# Tuning a minibinder against a Xanthomonas DUF6911 protein

Our target was a DUF6911 family protein from Xanthomonas.

Target sequence: MSIIEEKMIKLGGYILSKDGEREQLTVLPNPSLSDVENYIDALSLSSGALSAWIDPKPEIGPYDLRLHAECGRFIIMLCKYMEDGDHEVDDILNTEAEKRTTEILGKPYYESSVTRNIDLIKMCFSDFLKKGNISPENLVTDW

Starting binder: GRVRPEVNLAPLDPGVTREQRRDVLRAALLDVEEEVDDEDAIVDAAQDADVDRAAYDEVPRWRLPDGKRVGVLFRPVPVR

A model of the two together, with the target as the first chain:
């Protein structure tokens, strides 16, 4: 009897310790919503990065939802493969209302892409776990 | 200038498995926000490298959930 392998989503990343080491989060196959929320809560209390990715990678479409966190500030990005073979990284909260930047983990981002709204971040990851994509209605936020 | 990351891994404790090296690489690539060409080659090369441990004292270190350590070195490489 052959084993039928299905695509799965995996969850992983790291938390920055107080001494600057990266403490790797256990990679969780087929994470529950509770697993995701626990990792996001841990990042909200510290700094670090989180990814939910599709394994094996699809040839086209969304493949990775990435989160960077620093001291309660979040930037979330959706990575997609395009039909032409390139990939795009989409700062999904960016409104382009301001050109001013701020830093998260030493890298500049537009301020409109950065949020403190942890519930919005959790909803984005919940959508990705359920659909492999982000529903536009979940991007409504109060700036 | 335009550069791309070259990533090298160095297990710092015995018993770091290939899967653990891949997991560290996956997490480390979140820091660079660019894809590397061949993740398997990076993971496999770490097994064969003659590692200068002093070079890794100056770079971010990863600690696996079981406590083992892996050094991660990023080098900018010019894009042609």
């Amino acid at each position: 009897m052959s084993i039928i392998e299905e695509k799965m989503i995996k969850l992983g990343g790291y938390i920055l310790s107080k001494d600057g080491e990266r403490e790797q989060l256990t990679v969780l196959p087929n994470p529950s919503l509770s697993d995701v929320e626990n990792y996001i809560d841990a990042l909200s209390l510290s700094s670090g990065a989180l990814s939910a990715w599709i394994d094996p990678k699809p040839e086209i479409g969304p493949y990775d939802l990435r989160l960077h966190a620093e001291c309660g500030r979040f930037i979330i990005m959706l990575c997609k493969y395009m039909e032409d073979g390139d990939h795009e990284v989409d700062d999904i909260l960016n409104t382009e209302a301001e050109k001013r930047t701020t830093e998260i983990l030493g890298k500049p981002y537009y301020e409109s892409s950065v949020t403190r709204n942890i519930d919005l971040i959790k909803m984005c990851f919940s959508d990705f776990l359920k659909k492999g994509n982000i529903s536009p209605e979940n991007l409504v936020t109060d700036w | 200038g335009r550069v791309r990351p070259e990533v090298n891994l160095a297990p710092l404790d015995p018993g770091v498995t290939r899967e653990q090296r891949r997991d560290v690489l996956r997490a480390a690539l979140l820091d660079v926000e660019e894809e590397v060409d061949d993740e398997d080659a990076i993971v496999d090369a770490a097994q064969d490298a003659d590692v200068d441990r002093a070079a890794y004292d100056e770079v971010p270190r990863w600690r696996l959930p079981d406590g083992k350590r892996v050094g991660v070195l990023f080098r900018p490489v010019p894009v042609r």

Every effect you will see rests on how a structure prediction model rated the interface, so structures and outcomes alike were computed rather than measured.

## 1. L64R

We began with L64R, in the binder's second strand, and predicted binding was far weaker. L64 had only grazed target Q24, yet the mutant could not be placed reliably on the target. So small a contact hardly explained the loss; perhaps the leucine supported the binder's own fold. The starting design remained the current lead.

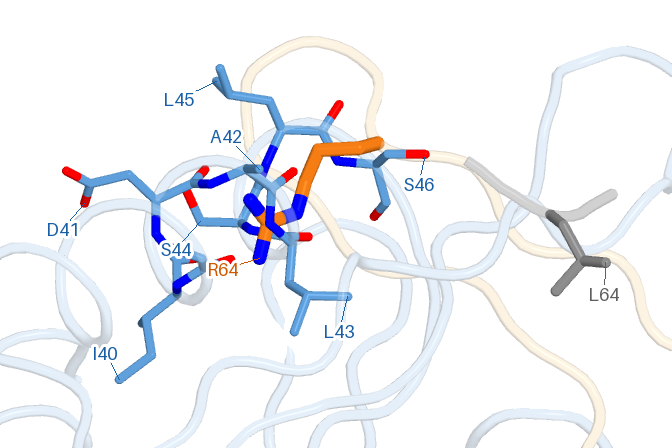
L64R laid onto the earlier pose, with the old side chain gray, the new one orange and target residues Y39 through S46 blue. Each close-up shows one of several predicted models, with close polar atoms joined by dashes; the text goes by what most predictions agree on, which may be fewer bonds.

## 2. L30F and R63E

Pairing L30F in the first helix with R63E in the second strand gave a far poorer predicted binder, with no dependable pose. L30 had nestled against target A49, L50, S51 and R66, while R63 had formed a salt bridge with target E21. A ring may have crowded the first site, and glutamate may have repelled E21, but this mutant could not separate those effects.

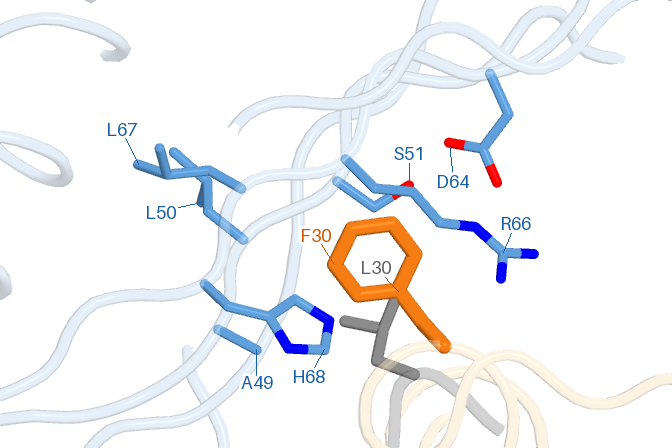
L30F laid onto the earlier pose, near target A49, L50, S51, R66 and H68.

## 3. D23M and L30Y

With D23M and L30Y, both in the first helix, predicted binding fell sharply. D23 had rested against target V27 and made a backbone hydrogen bond to target Q24. The mutant gave up that aspartate's charge and put a ring at position 30, but without a trustworthy pose, neither change could be singled out.

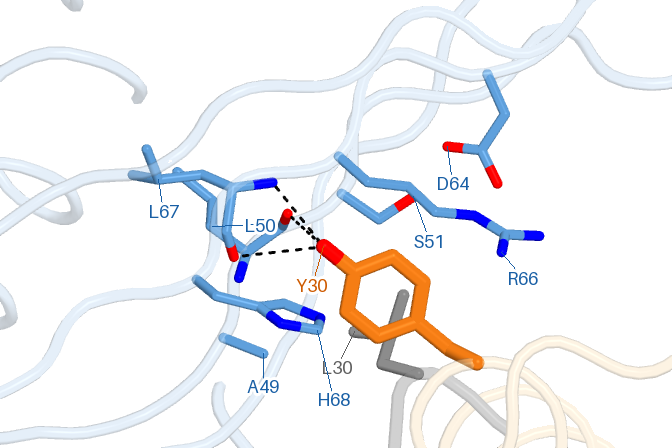
L30Y beside target A49, L50, S51, R66 and H68.

## 4. L30F

On its own, L30F made a poorer predicted binder. The phenylalanine touched target G13, A49 and S51, but lost the leucine's contacts with target L50 and R66 and its backbone hydrogen bond to H68. Binder A27 also came away from G13, suggesting that the ring was too bulky for the helix to sit as before. The loss was smaller than in mutant 2, so R63E had probably added harm there.

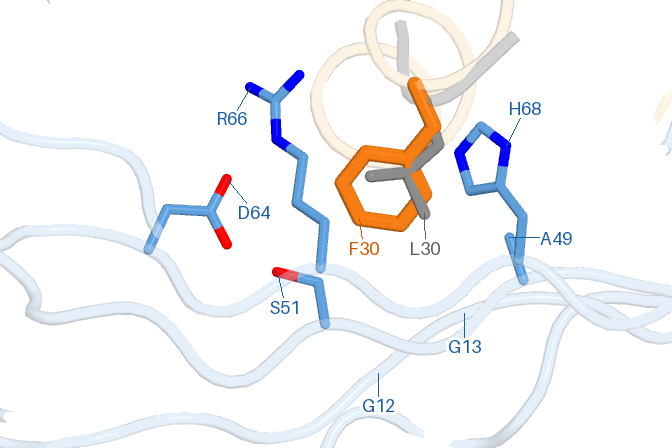
L30F among target G13, A49, S51, R66 and H68.

## 5. R26N

One helical turn away, R26N weakened predicted binding. R26 had lain against target W53 and formed a salt bridge with target D64, although it also sat near the target's positive K57 and R66. The short, neutral asparagine scarcely reached W53 and lost the bridge. Apparently the arginine's reach and charge were worth more than any repulsion cost.

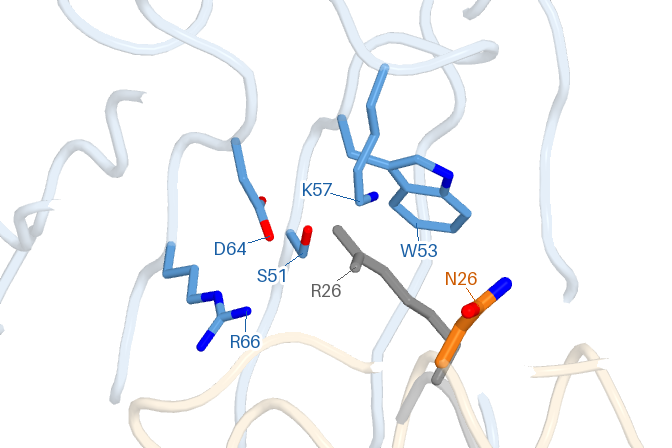
R26N with target W53, K57, D64 and R66.

## 6. W62F

Next came W62F, in the second strand, and it was a better predicted binder. Phenylalanine leaned on target Y14 and R22, just as tryptophan had. Elsewhere, binder V24 gained contact with target Q24, and binder R61 traded its salt bridge with target E21 for packing against it. The smaller ring may have let the surfaces settle together more comfortably. This mutant became the current lead.

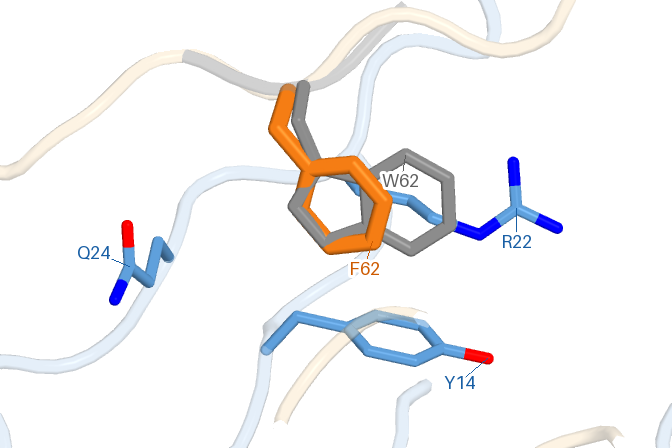
W62F beside target Y14, R22 and Q24.

## 7. E35L and P65D

The loop substitutions E35L and P65D left predicted binding far weaker than the current lead's, and the pose uncertain. E35 had hydrogen-bonded to target Y63 and Y81, which a leucine side chain cannot do. P65 had sat against target Q24 and T26, and aspartate replaced its rigid ring with a charge. Either change could have been responsible.

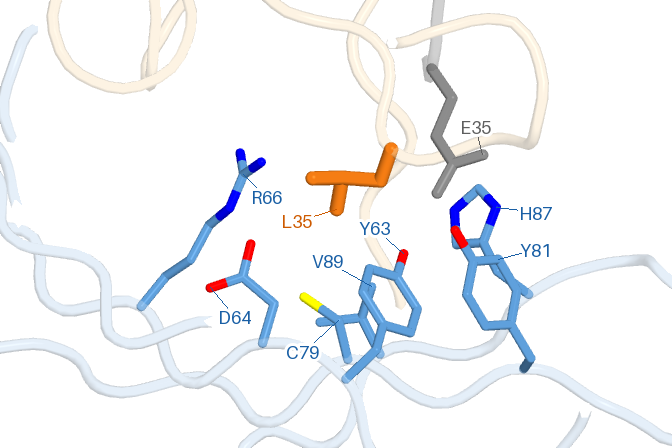
E35L near target Y63, Y81, H87 and V89.

## 8. A27Q

Back in the first helix, A27Q produced a poorer predicted binder. Alanine had fitted against target G13. Glutamine kept that contact, reached target G12 and Q24, and hydrogen-bonded to the G13 backbone, while binder V24 lost touch with Q24. So added contacts were no guarantee of improvement. Glycine allows a very close approach, and a long side chain probably got in the way.

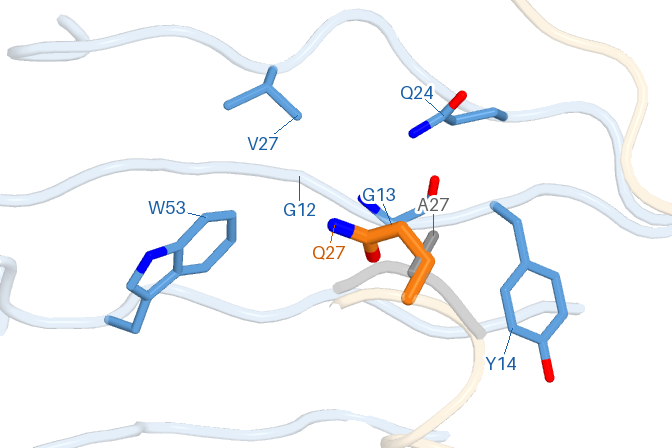
A27Q facing target G12, G13 and Q24.

## 9. A27S and L30V

In the same helix, A27S with L30V left predicted binding about the same. Serine still met target G13, and valine retained the leucine's contacts except for target L50. Binder E33 gained a backbone hydrogen bond to target H87, while binder E35 lost its bond to target Y63. Compact side chains seemed acceptable here, at least together, but the current lead stayed.

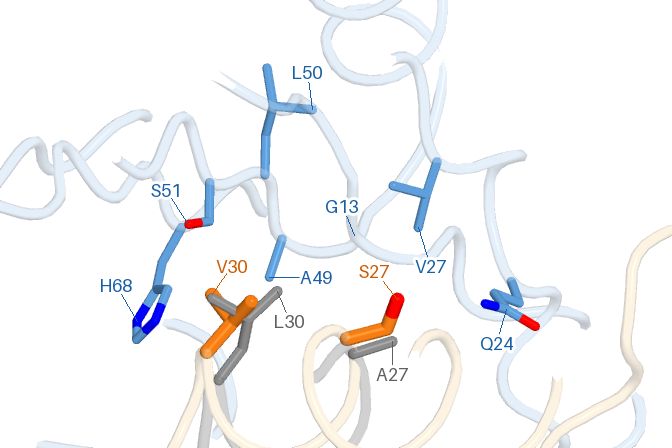
A27S and L30V with target G13, A49, L50, S51 and H68.

## 10. R53E and G71N

With R53E in a loop and G71N in the third strand, predicted binding grew stronger. Neither position touched the target steadily, before or after. Yet hydrogen bonds involving backbone atoms appeared elsewhere, linking binder L29 to target R66, binder E33 to target H87, and binder R61 to target D19. The effect was presumably indirect, through shape or charge, and neither substitution could claim it alone. Both joined W62F in the current lead.

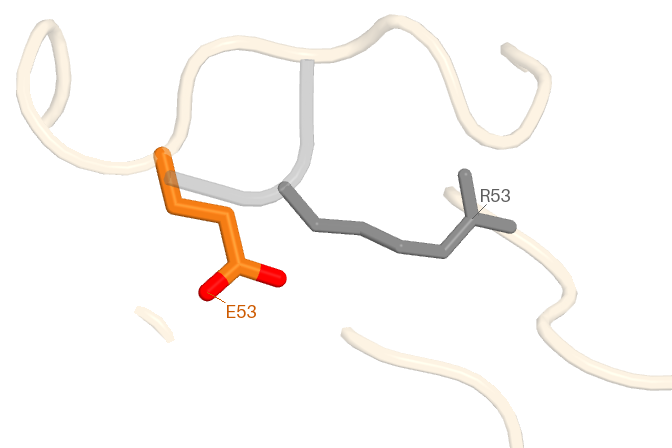
R53E with the old binder laid onto the new pose and no target residue close enough to draw.

## 11. V24R and R61Q

The mutant carrying V24R in the first helix and R61Q in the second strand was a far poorer predicted binder, and found no convincing placement. V24 had touched target Q24, where arginine may have been too large. R61 had reached target D19 and E21, an acidic patch likely to favor a positive side chain over neutral glutamine. The two explanations could not be told apart.

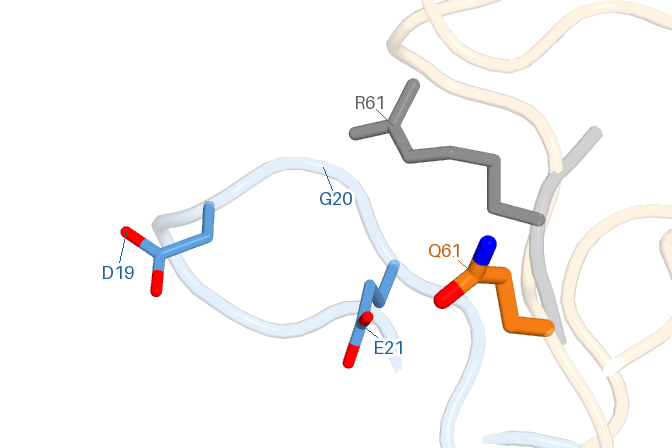
R61Q laid onto the earlier pose, beside target D19, G20 and E21.

## 12. E33L and F62L

Predicted binding was much weaker after E33L, in a loop, and F62L, in the second strand. Position 33 lost its backbone hydrogen bond to target H87 and merely brushed target R66. L62 kept target R22 but let go of target Y14, which also lost its hydrogen bond with binder D31. Since tryptophan and phenylalanine had both reached Y14, a ring at position 62 probably mattered, though E33L may have shared the blame.

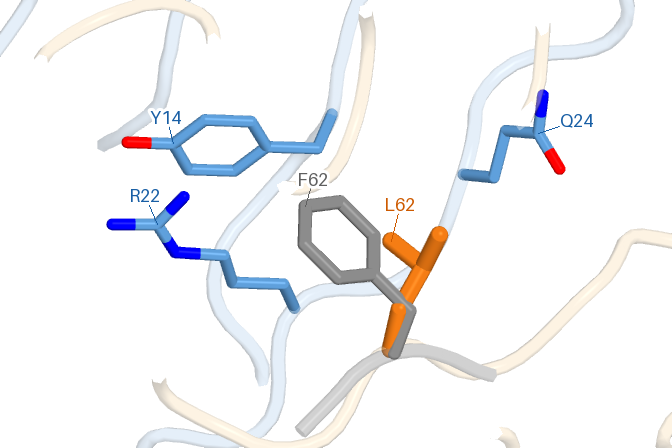
F62L beside target Y14, R22 and Q24.

## 13. R21L

R21L, in the first helix, made an equivalent predicted binder. Neither side chain held any lasting contact with the target. Binder R61 lost its hydrogen bond to the target's D19 backbone at no evident cost, and the current lead was kept.

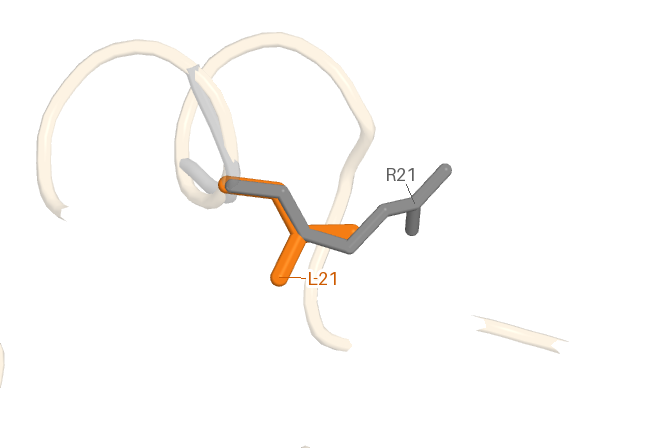
R21L, with no target residue near enough to show.

## 14. L12E and Q20E

Combining L12E in a loop with Q20E in the first helix made little difference to predicted binding. Both positions stayed out of steady contact, which may explain why the extra negative charge was tolerated. Binder R61 again lost its bond to target D19, and neither substitution was carried forward.

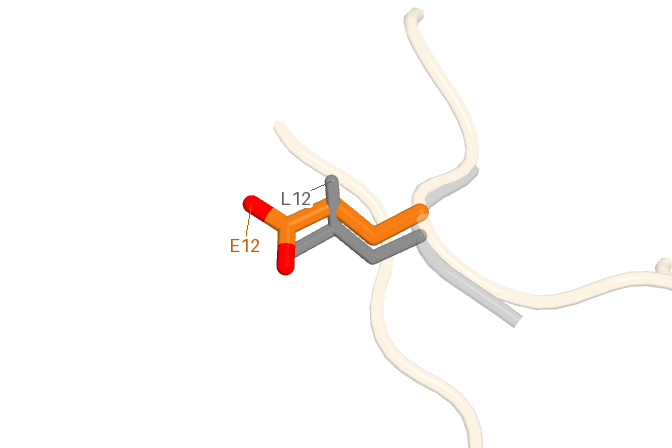
L12E from the double mutant, with no target residue within drawing range.

## 15. E39P

Predicted binding held level with E39P, in the second helix. Proline can disrupt a helix, but it seemed tolerated at this position, where neither residue engaged the target consistently. Binder D31 gained a hydrogen bond to target H68 without clear benefit, and the current lead stood.

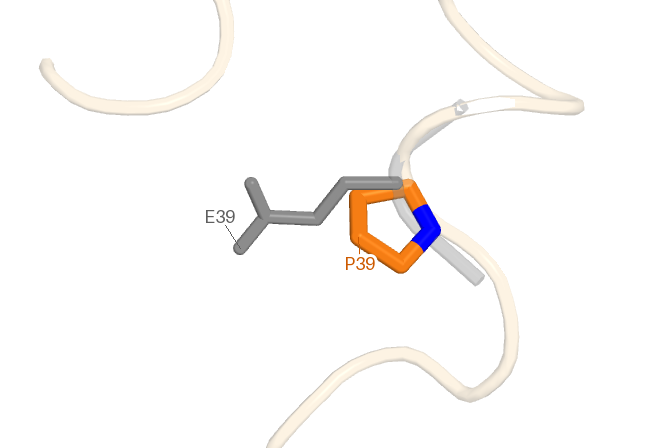
E39P, with no target residue close enough to appear.

## 16. L12E

Taken alone, L12E was a comparable predicted binder and did not replace the current lead. This loop position still made no steady target contact, and the bond from binder R61 to target D19 vanished once more. As in mutants 13 and 14, that bond looked dispensable.

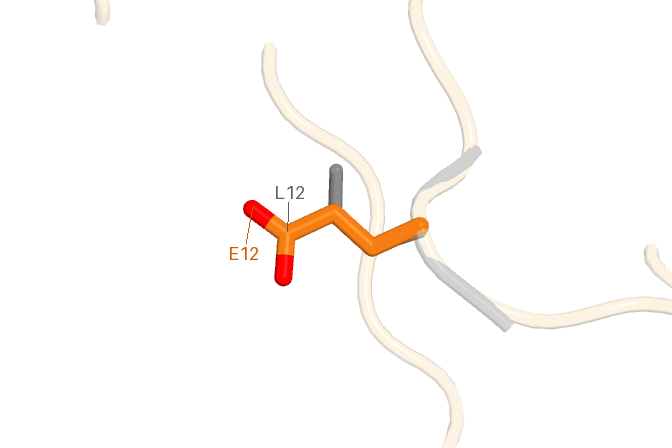
L12E alone, with no target residue near enough to draw.

## What this target wants from a binder

The best design overall carried W62F, R53E and G71N, and it was a far better predicted binder than the start, with a confidently modelled interface.

Final binder: GRVRPEVNLAPLDPGVTREQRRDVLRAALLDVEEEVDDEDAIVDAAQDADVDEAAYDEVPRFRLPDGKRVNVLFRPVPVR

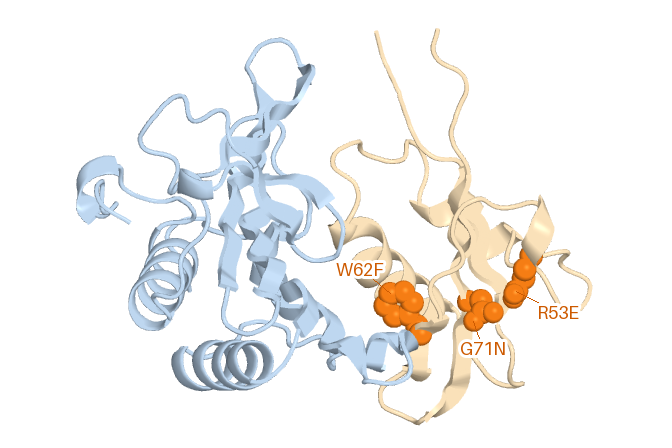
The final complex, with the target pale blue, the binder pale orange and the side chains changed by R53E, W62F and G71N as orange spheres.

So what should you take away? Along the binder's first helix, the predictions favored a long, positive R26 for target W53 and D64, a small residue at 27 over target G13, and a compact aliphatic residue at 30 against target A49, S51 and R66. Binder D31 linked to target Y14, R22 and K107, although it was never varied.

The binder's second strand paired its backbone with target R22 and Q24. Here the predictions preferred phenylalanine at 62, against target Y14 and R22. They also supported keeping binder R61 and R63 beside target E21, binder E35 beside target Y63 and Y81, and binder V24 and P65 near target Q24, though that evidence came from double mutants.

The predictions argued against a ring at binder position 30, a long side chain at 27, a short neutral one at 26 and arginine at 64. Substitutions away from the interface were mostly neutral, but one pair strengthened predicted binding, so those positions deserve a look too.